A binder for this site on valyl-tRNA synthetase from Actinomycetes faces a mixed chemical problem. The largely helical surface places aromatic and aliphatic side chains, which gain from being buried, beside lysines, arginines and histidines, which need polar partners if they give up their water.

The target sequence, possibly a single domain of the enzyme, is: MSFQAYLDTIEEKTGLTPRQLIEIAQSRGYDDASVKAGVILDWLKADYGLGRGHGMALVHVIKRGPQIDAKHVGTTGSHSDESDVLWLDGKATKPA

The starting minibinder is: DYEIDYDDSDGNIDGFVDAIVKTANKPYLSKIRIVEVLNVIYSDDDDEYVFVLIRAIVEDKNGKEEIRDIGFFVAKYKDGGKIKYRLLEVEEP

This is the structural model for those sequences.
Amino acid sequence: MSFQAYLDTIEEKTGLTPRQLIEIAQSRGYDDASVKAGVILDWLKADYGLGRGHGMALVHVIKRGPQIDAKHVGTTGSHSDESDVLWLDGKATKPA
Amino acid sequence: DYEIDYDDSDGNIDGFVDAIVKTANKPYLSKIRIVEVLNVIYSDDDDEYVFVLIRAIVEDKNGKEEIRDIGFFVAKYKDGGKIKYRLLEVEEP
């Protein structure tokens, strides 16, 4: 189980894939480094009813893409390996 | 909304996660025991939020234990020049 489960729930709740939501965020300029996470989280709660934990999953992919980077991983092996590349194109299209 | 008792000078992710879980256990009768830290995600380079995802054993009010993945939404802030943390939300996937 991983971060992907948060994205899957977002799709179930909103009816939109993570990529569709990223594209909407990009149209609002939210991929700009100057836009703080709180702005994005407030938008996701207001427009889609998402909690901030789920919203952080989207903040990550909006700003950094589908790969989970070990920016502040504690001990070796506390992060998932790089196979944690997130699937953004919807549950129906996920590879088997 | 609970202040987390953690000294950022230690720079220890396991200590940070332990402090978060200890904070989450204080106001509730349930017990959360860490199995594995799955992800730690910072909001940006000047972090105002940290999201910590763990795999845990959770004991409910009836004493039943389950393995669950639990996310903790944490605010990072400065108070008197010191970095402090506050647990804002607890969310499962």

Plausible as they may be, all structures and binding effects here are computed, not measured. Each mutant is compared with the template, the best design so far, from which it is made. Residues belong to the binder unless labelled as the target's.

In this binder, Leu53→Ile is predicted to boost binding. On strand 2, leucine lies against target Ser2 and Tyr6, whereas isoleucine keeps only the tyrosine. Elsewhere, Asn39 now meets target Phe3, Ile41 meets target Met56 and Phe73 meets target Gly53, while Asp45 and Asp46 lose their salt bridges. Moving the side chain's branch point may let the sheet settle more snugly. This mutant becomes the template.

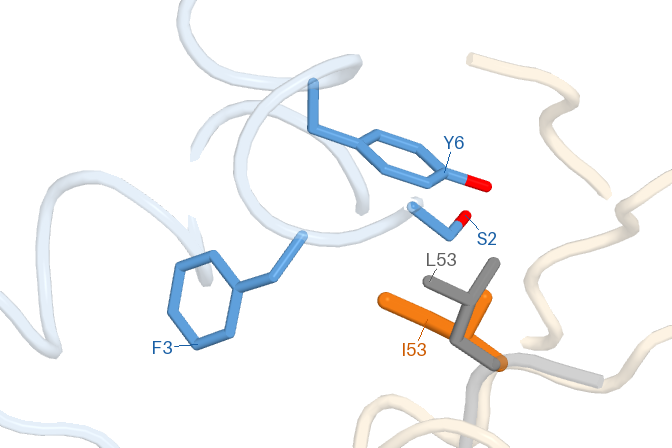
Leu53→Ile is shown with the old side chain gray, the new one orange, and target Ser2, Phe3 and Tyr6 blue. Each close-up shows one of several predicted models, with close polar atoms joined by dashes; the text follows the consensus of the predictions, so the two can differ.

The Val37→Ile mutant is modelled as neither stronger nor weaker than the template. Valine on strand 1 has no stable contact with the target, and isoleucine only grazes target Gly74, so the extra carbon probably buries little.

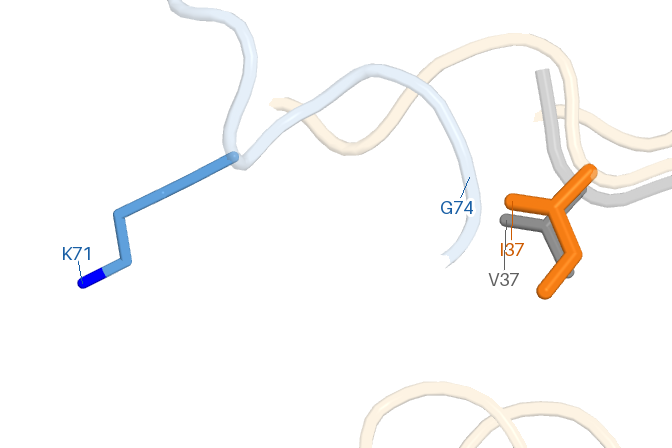
Val37→Ile is shown with target Lys71 and Gly74.

Predicted affinity after Leu38→Val and Phe51→Ile stands far below the template's. Position 38 hardly reaches the target either way. Phe51 on strand 2, however, spans target Tyr6, Gly53 and Met56, and isoleucine loses the methionine. Ile41 also leaves target Met56, and Glu91 loses its hydrogen bond to the backbone of target Arg52. Removing the broad ring is the likelier cause, although the mutations are not tested separately.

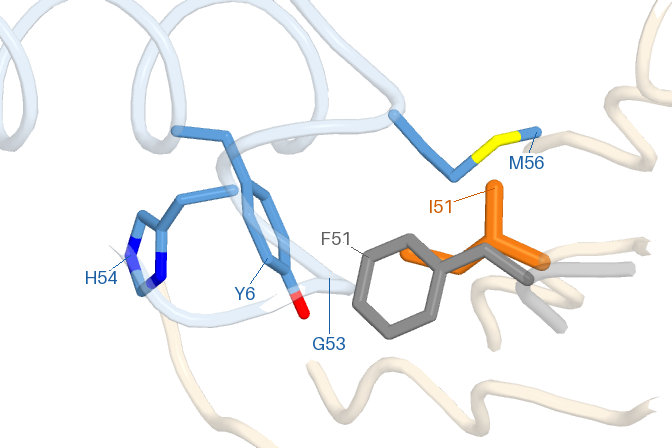
Phe51→Ile is shown with target Tyr6, Gly53, His54 and Met56.

For the Val50→Ile mutant, computed affinity holds steady. Either residue merely brushes target Met56. Neighbouring side chains on a strand point to opposite faces, which may explain this tolerance right beside Phe51. Phe73 slips off target Gly53 at no evident cost.

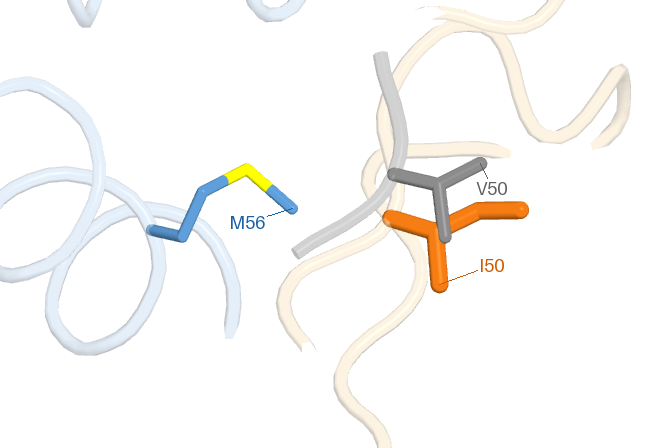
Val50→Ile is shown with target Met56.

Glu36→Arg with Leu38→Met leaves the affinity prediction flat. On strand 1, arginine skims target Thr76 and Ser78 where glutamate had no regular partner, and methionine turns a glancing contact with target Ser2 into packing. These additions seem too peripheral to matter, and the template stays.

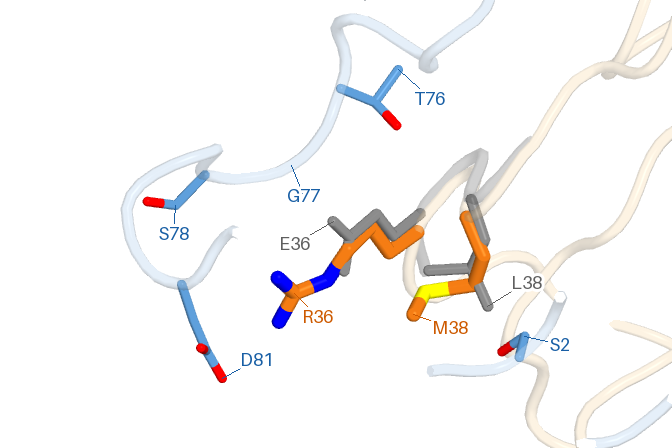
Glu36→Arg and Leu38→Met are shown with target Ser2, Thr76, Ser78 and Asp81.

In this binder, Ser43→Asp, Ile53→Phe and Glu91→Tyr together are predicted to reduce binding sharply. The mutant cannot be placed reliably on the target, so only the old contacts offer clues. Ser43 is marginal, and Ile53 rests on target Tyr6, where phenylalanine might be crowded. Glu91 on strand 4 hydrogen-bonds to the backbone of target Arg52, Gly53 and His54, at the start of a helix. A carboxylate suits the exposed NH groups of a helix's first turn, and tyrosine probably cannot reproduce that cap.

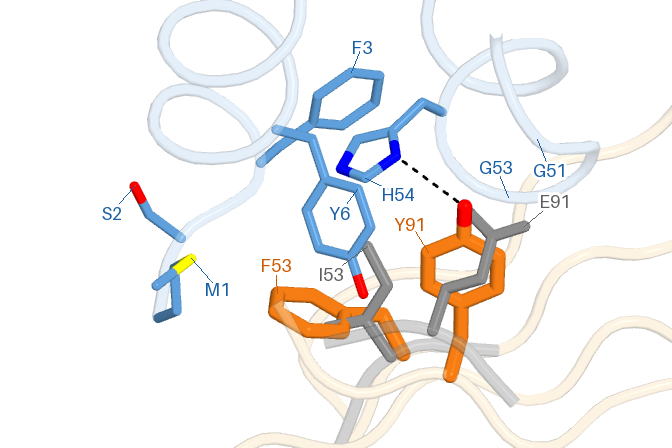
Glu91→Tyr and Ile53→Phe are shown with target Tyr6, Gly51, Gly53 and His54.

The mutant combining Asp1→Gly, Val37→Ile and Lys76→Arg is modelled as a stronger binder than the template. Positions 1 and 76 make no lasting target contact before or after, Ile37 just reaches target His72, and Asp69 loses its packing against target Ser2. The contacts do not explain the gain, and Val37→Ile alone was neutral. All three mutations pass into the new template.

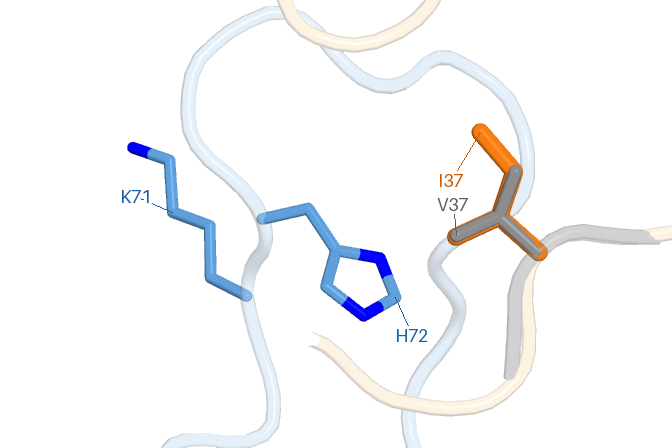
Val37→Ile is shown with target Lys71 and His72.

Expected affinity after Val50→Ile stands level with that of this updated template. Both side chains again only graze target Met56, so the added bulk apparently finds nothing to fill.

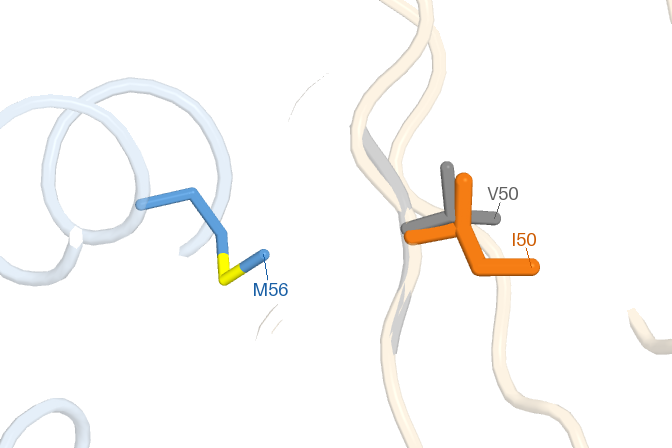
Val50→Ile is drawn alongside target Met56.

For the mutant with Ile20→Thr and Ile70→Val, predicted affinity is essentially unchanged. Position 20, in helix 1, does not engage the target, and position 70, on strand 3, keeps its faint contact with target Tyr6 when shortened. Neither mutation is kept.

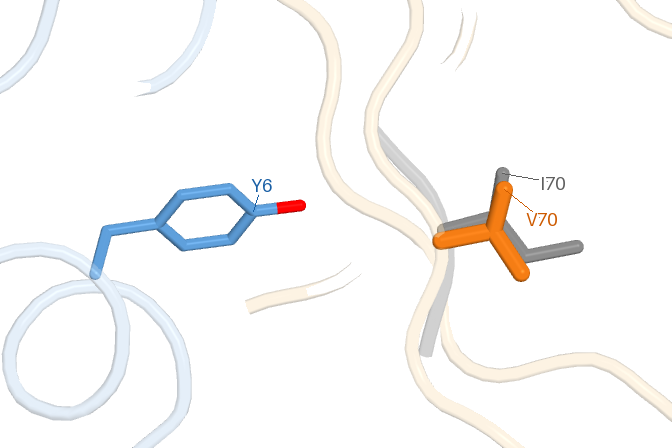
Ile70→Val is shown with target Tyr6.

Asp69→Gln with Leu88→Tyr registers no real shift in computed affinity. Position 69 trades a hydrogen bond to target Ser2 for packing, while Asn39 picks up a hydrogen bond to that serine, perhaps compensating. Tyrosine at 88, like leucine, scarcely meets target Arg52.

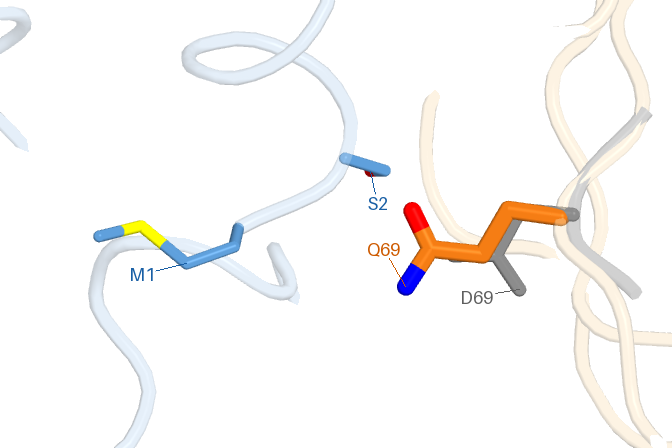
Asp69→Gln is shown with target Met1 and Ser2.

In this binder, Leu38→Glu is not expected to alter binding. Packing against target Ser2 gives way to a hydrogen bond. A hydrogen bond near solvent often gains little, because it replaces bonds to water, and that may apply here.

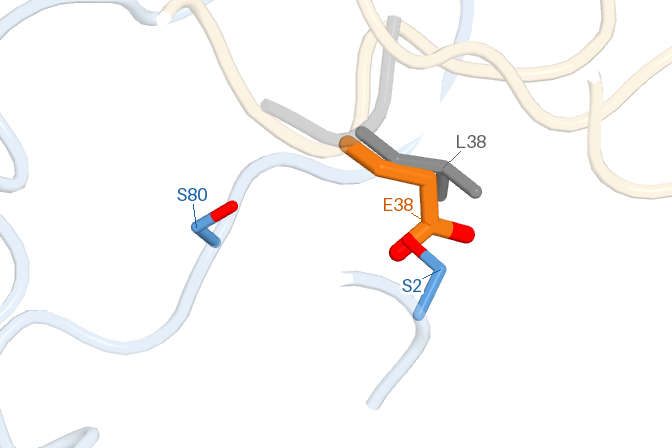
Leu38→Glu is shown with target Ser2 and Ser80.

Built from the template, the mutant with Asn39→Ser, Glu91→Phe and Pro93→Leu is predicted to be much the weaker binder. No trustworthy bound arrangement emerges. In the template, Asn39 lies against target Phe3 and hydrogen-bonds to its backbone, Pro93 covers target Ala5 and Tyr6, and Glu91 caps the target helix. Phenylalanine has no polar group for that job. Both mutants with an aromatic residue at 91 fare badly, which implicates the cap, though each carries other mutations.

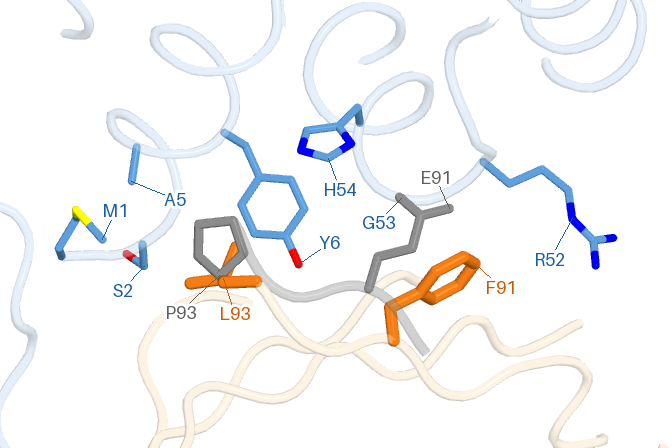
Glu91→Phe and Pro93→Leu are shown with target Ala5, Tyr6, Arg52, Gly53 and His54.

Modelled affinity after Glu48→Asp, Ile70→Arg and Phe73→Tyr stands below the template's. Shortening loop residue 48 removes light contacts around target Lys36, and position 70 remains marginal. On strand 3, Tyr73 keeps target Leu41, Arg52 and Met56 but loses target Gly53, a loss tolerated earlier. Glu89 also loses its salt bridge to target Arg52, and Asn39 its hydrogen bond to target Phe3. The added hydroxyl may disturb the fit, but its effect is not isolated.

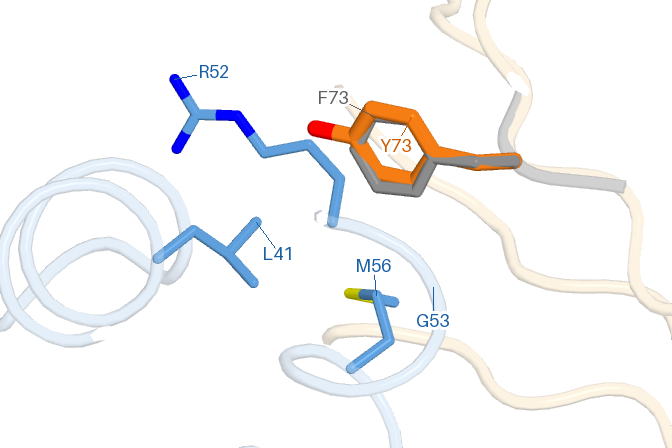
Phe73→Tyr is shown with target Leu41, Arg52, Gly53 and Met56.

For the mutant carrying Gly15→Lys, Val50→Ile and Leu88→Met, expected affinity holds steady. Position 15 stays off the interface, while 50 and 88 still only brush target Met56 and Arg52, respectively. Val40 and Tyr42 gain contacts with target His72 without evident benefit, so the template is retained.

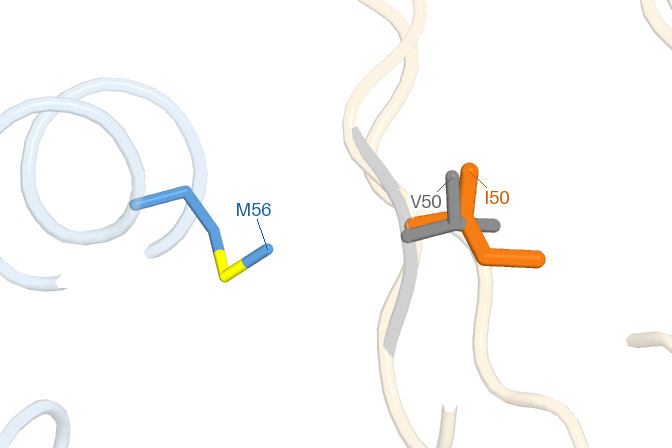
Val50→Ile appears with target Met56.

Leu29→Gly with Asp44→Tyr moves the affinity prediction up. Loop position 29 has no settled target contact in either form. In another loop, Asp44 only skirts target Lys63 and Arg64, whereas tyrosine lies against both and against target His60, with which it also forms a hydrogen bond. Neighbouring Asp45 gains packing and a salt bridge to target Lys63, though Asn39 loses its hydrogen bond to target Phe3. Tyrosine probably drives the gain, since its ring can cover the hydrocarbon stems of basic side chains while its hydroxyl finds a polar partner. Both mutations enter the template.

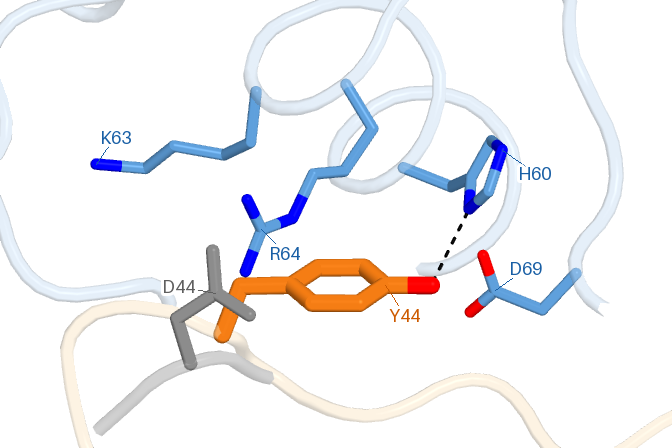
Asp44→Tyr is shown with target His60, Lys63 and Arg64.

In this binder, Ile41→Asn and Asp46→Trp are predicted to reduce binding greatly. Ile41 on strand 1 bridges target Phe3 and Met56, and asparagine exchanges that nonpolar packing for a hydrogen bond to the methionine's backbone. Asp46 touches target Lys36 and bonds to the backbone of target Ala37, but tryptophan finds no steady partner. Tyr44 also loses target His60. Either mutation could be responsible.

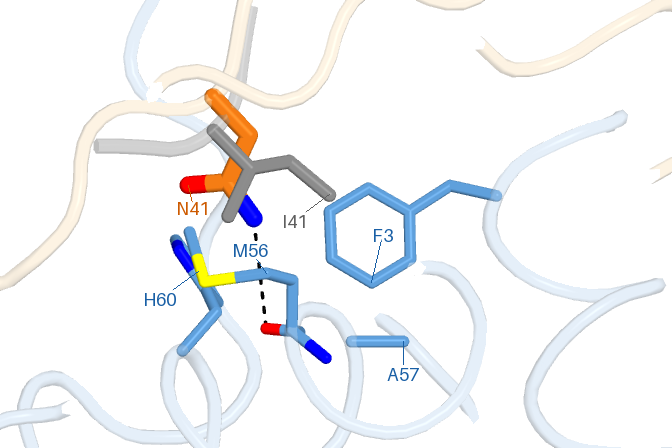
Ile41→Asn is shown with target Phe3, Met56, Ala57 and His60.

The mutant with Ile41→Asp, Asp45→Glu and Glu89→Asp is modelled as a weaker binder than the template. Asp41 hydrogen-bonds to target His60 and His72 but abandons target Phe3 and Met56, and Tyr44 again parts from target His60. Glu45 preserves the old contacts, while the shorter Asp89 keeps only its salt bridge to target Arg52, losing packing and a backbone hydrogen bond. Together with the previous mutant, this suggests that hydrogen bonds at 41 do not repay lost hydrophobic contact.

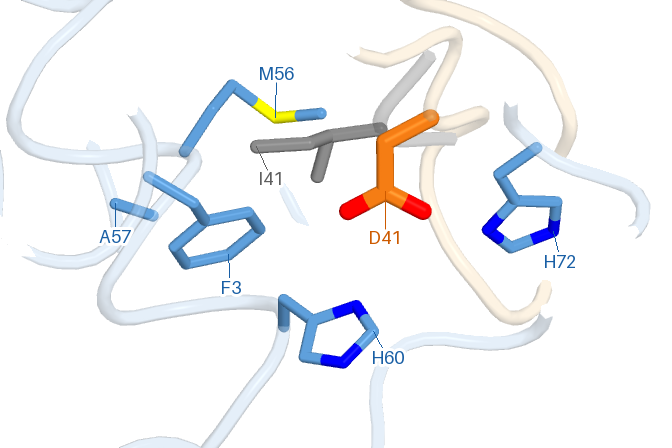
Ile41→Asp is shown with target Phe3, Met56, His60 and His72.

The best design overall carries Asp1→Gly, Leu29→Gly, Val37→Ile, Asp44→Tyr, Leu53→Ile and Lys76→Arg. It is predicted to bind far better than the starting design, with a confidently modelled interface.

Its sequence is: GYEIDYDDSDGNIDGFVDAIVKTANKPYGSKIRIVEILNVIYSYDDDEYVFVIIRAIVEDKNGKEEIRDIGFFVARYKDGGKIKYRLLEVEEP

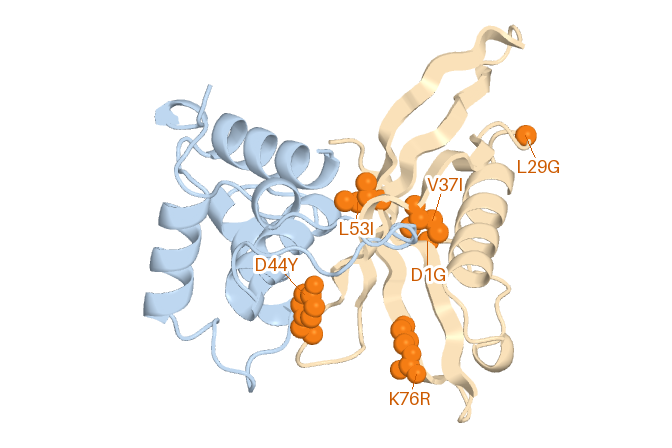
The final complex shows the target in pale blue and the binder in pale orange, with side chains that differ from the start as orange spheres.

Against this target, the predictions favour a sheet with a hydrophobic centre: isoleucines at 41 and 53, and the rings of Tyr49, Phe51 and Phe73, together covering target Phe3, Tyr6, Leu41, Gly53 and Met56. Beside it, they favour long acidic side chains, with Glu91 capping the helix that begins at target Arg52 and Glu89 pairing with that arginine. In the loop, they favour tyrosine at 44 against target His60, Lys63 and Arg64, with acidic neighbours facing target Lys36 and Lys63. Positions 38, 50 and 88 appear to offer little gain. Judging from combined mutations, the changes to avoid are an aromatic residue at 91, a smaller side chain at 51, a polar one at 41 and, less certainly, a hydroxyl on the ring at 73.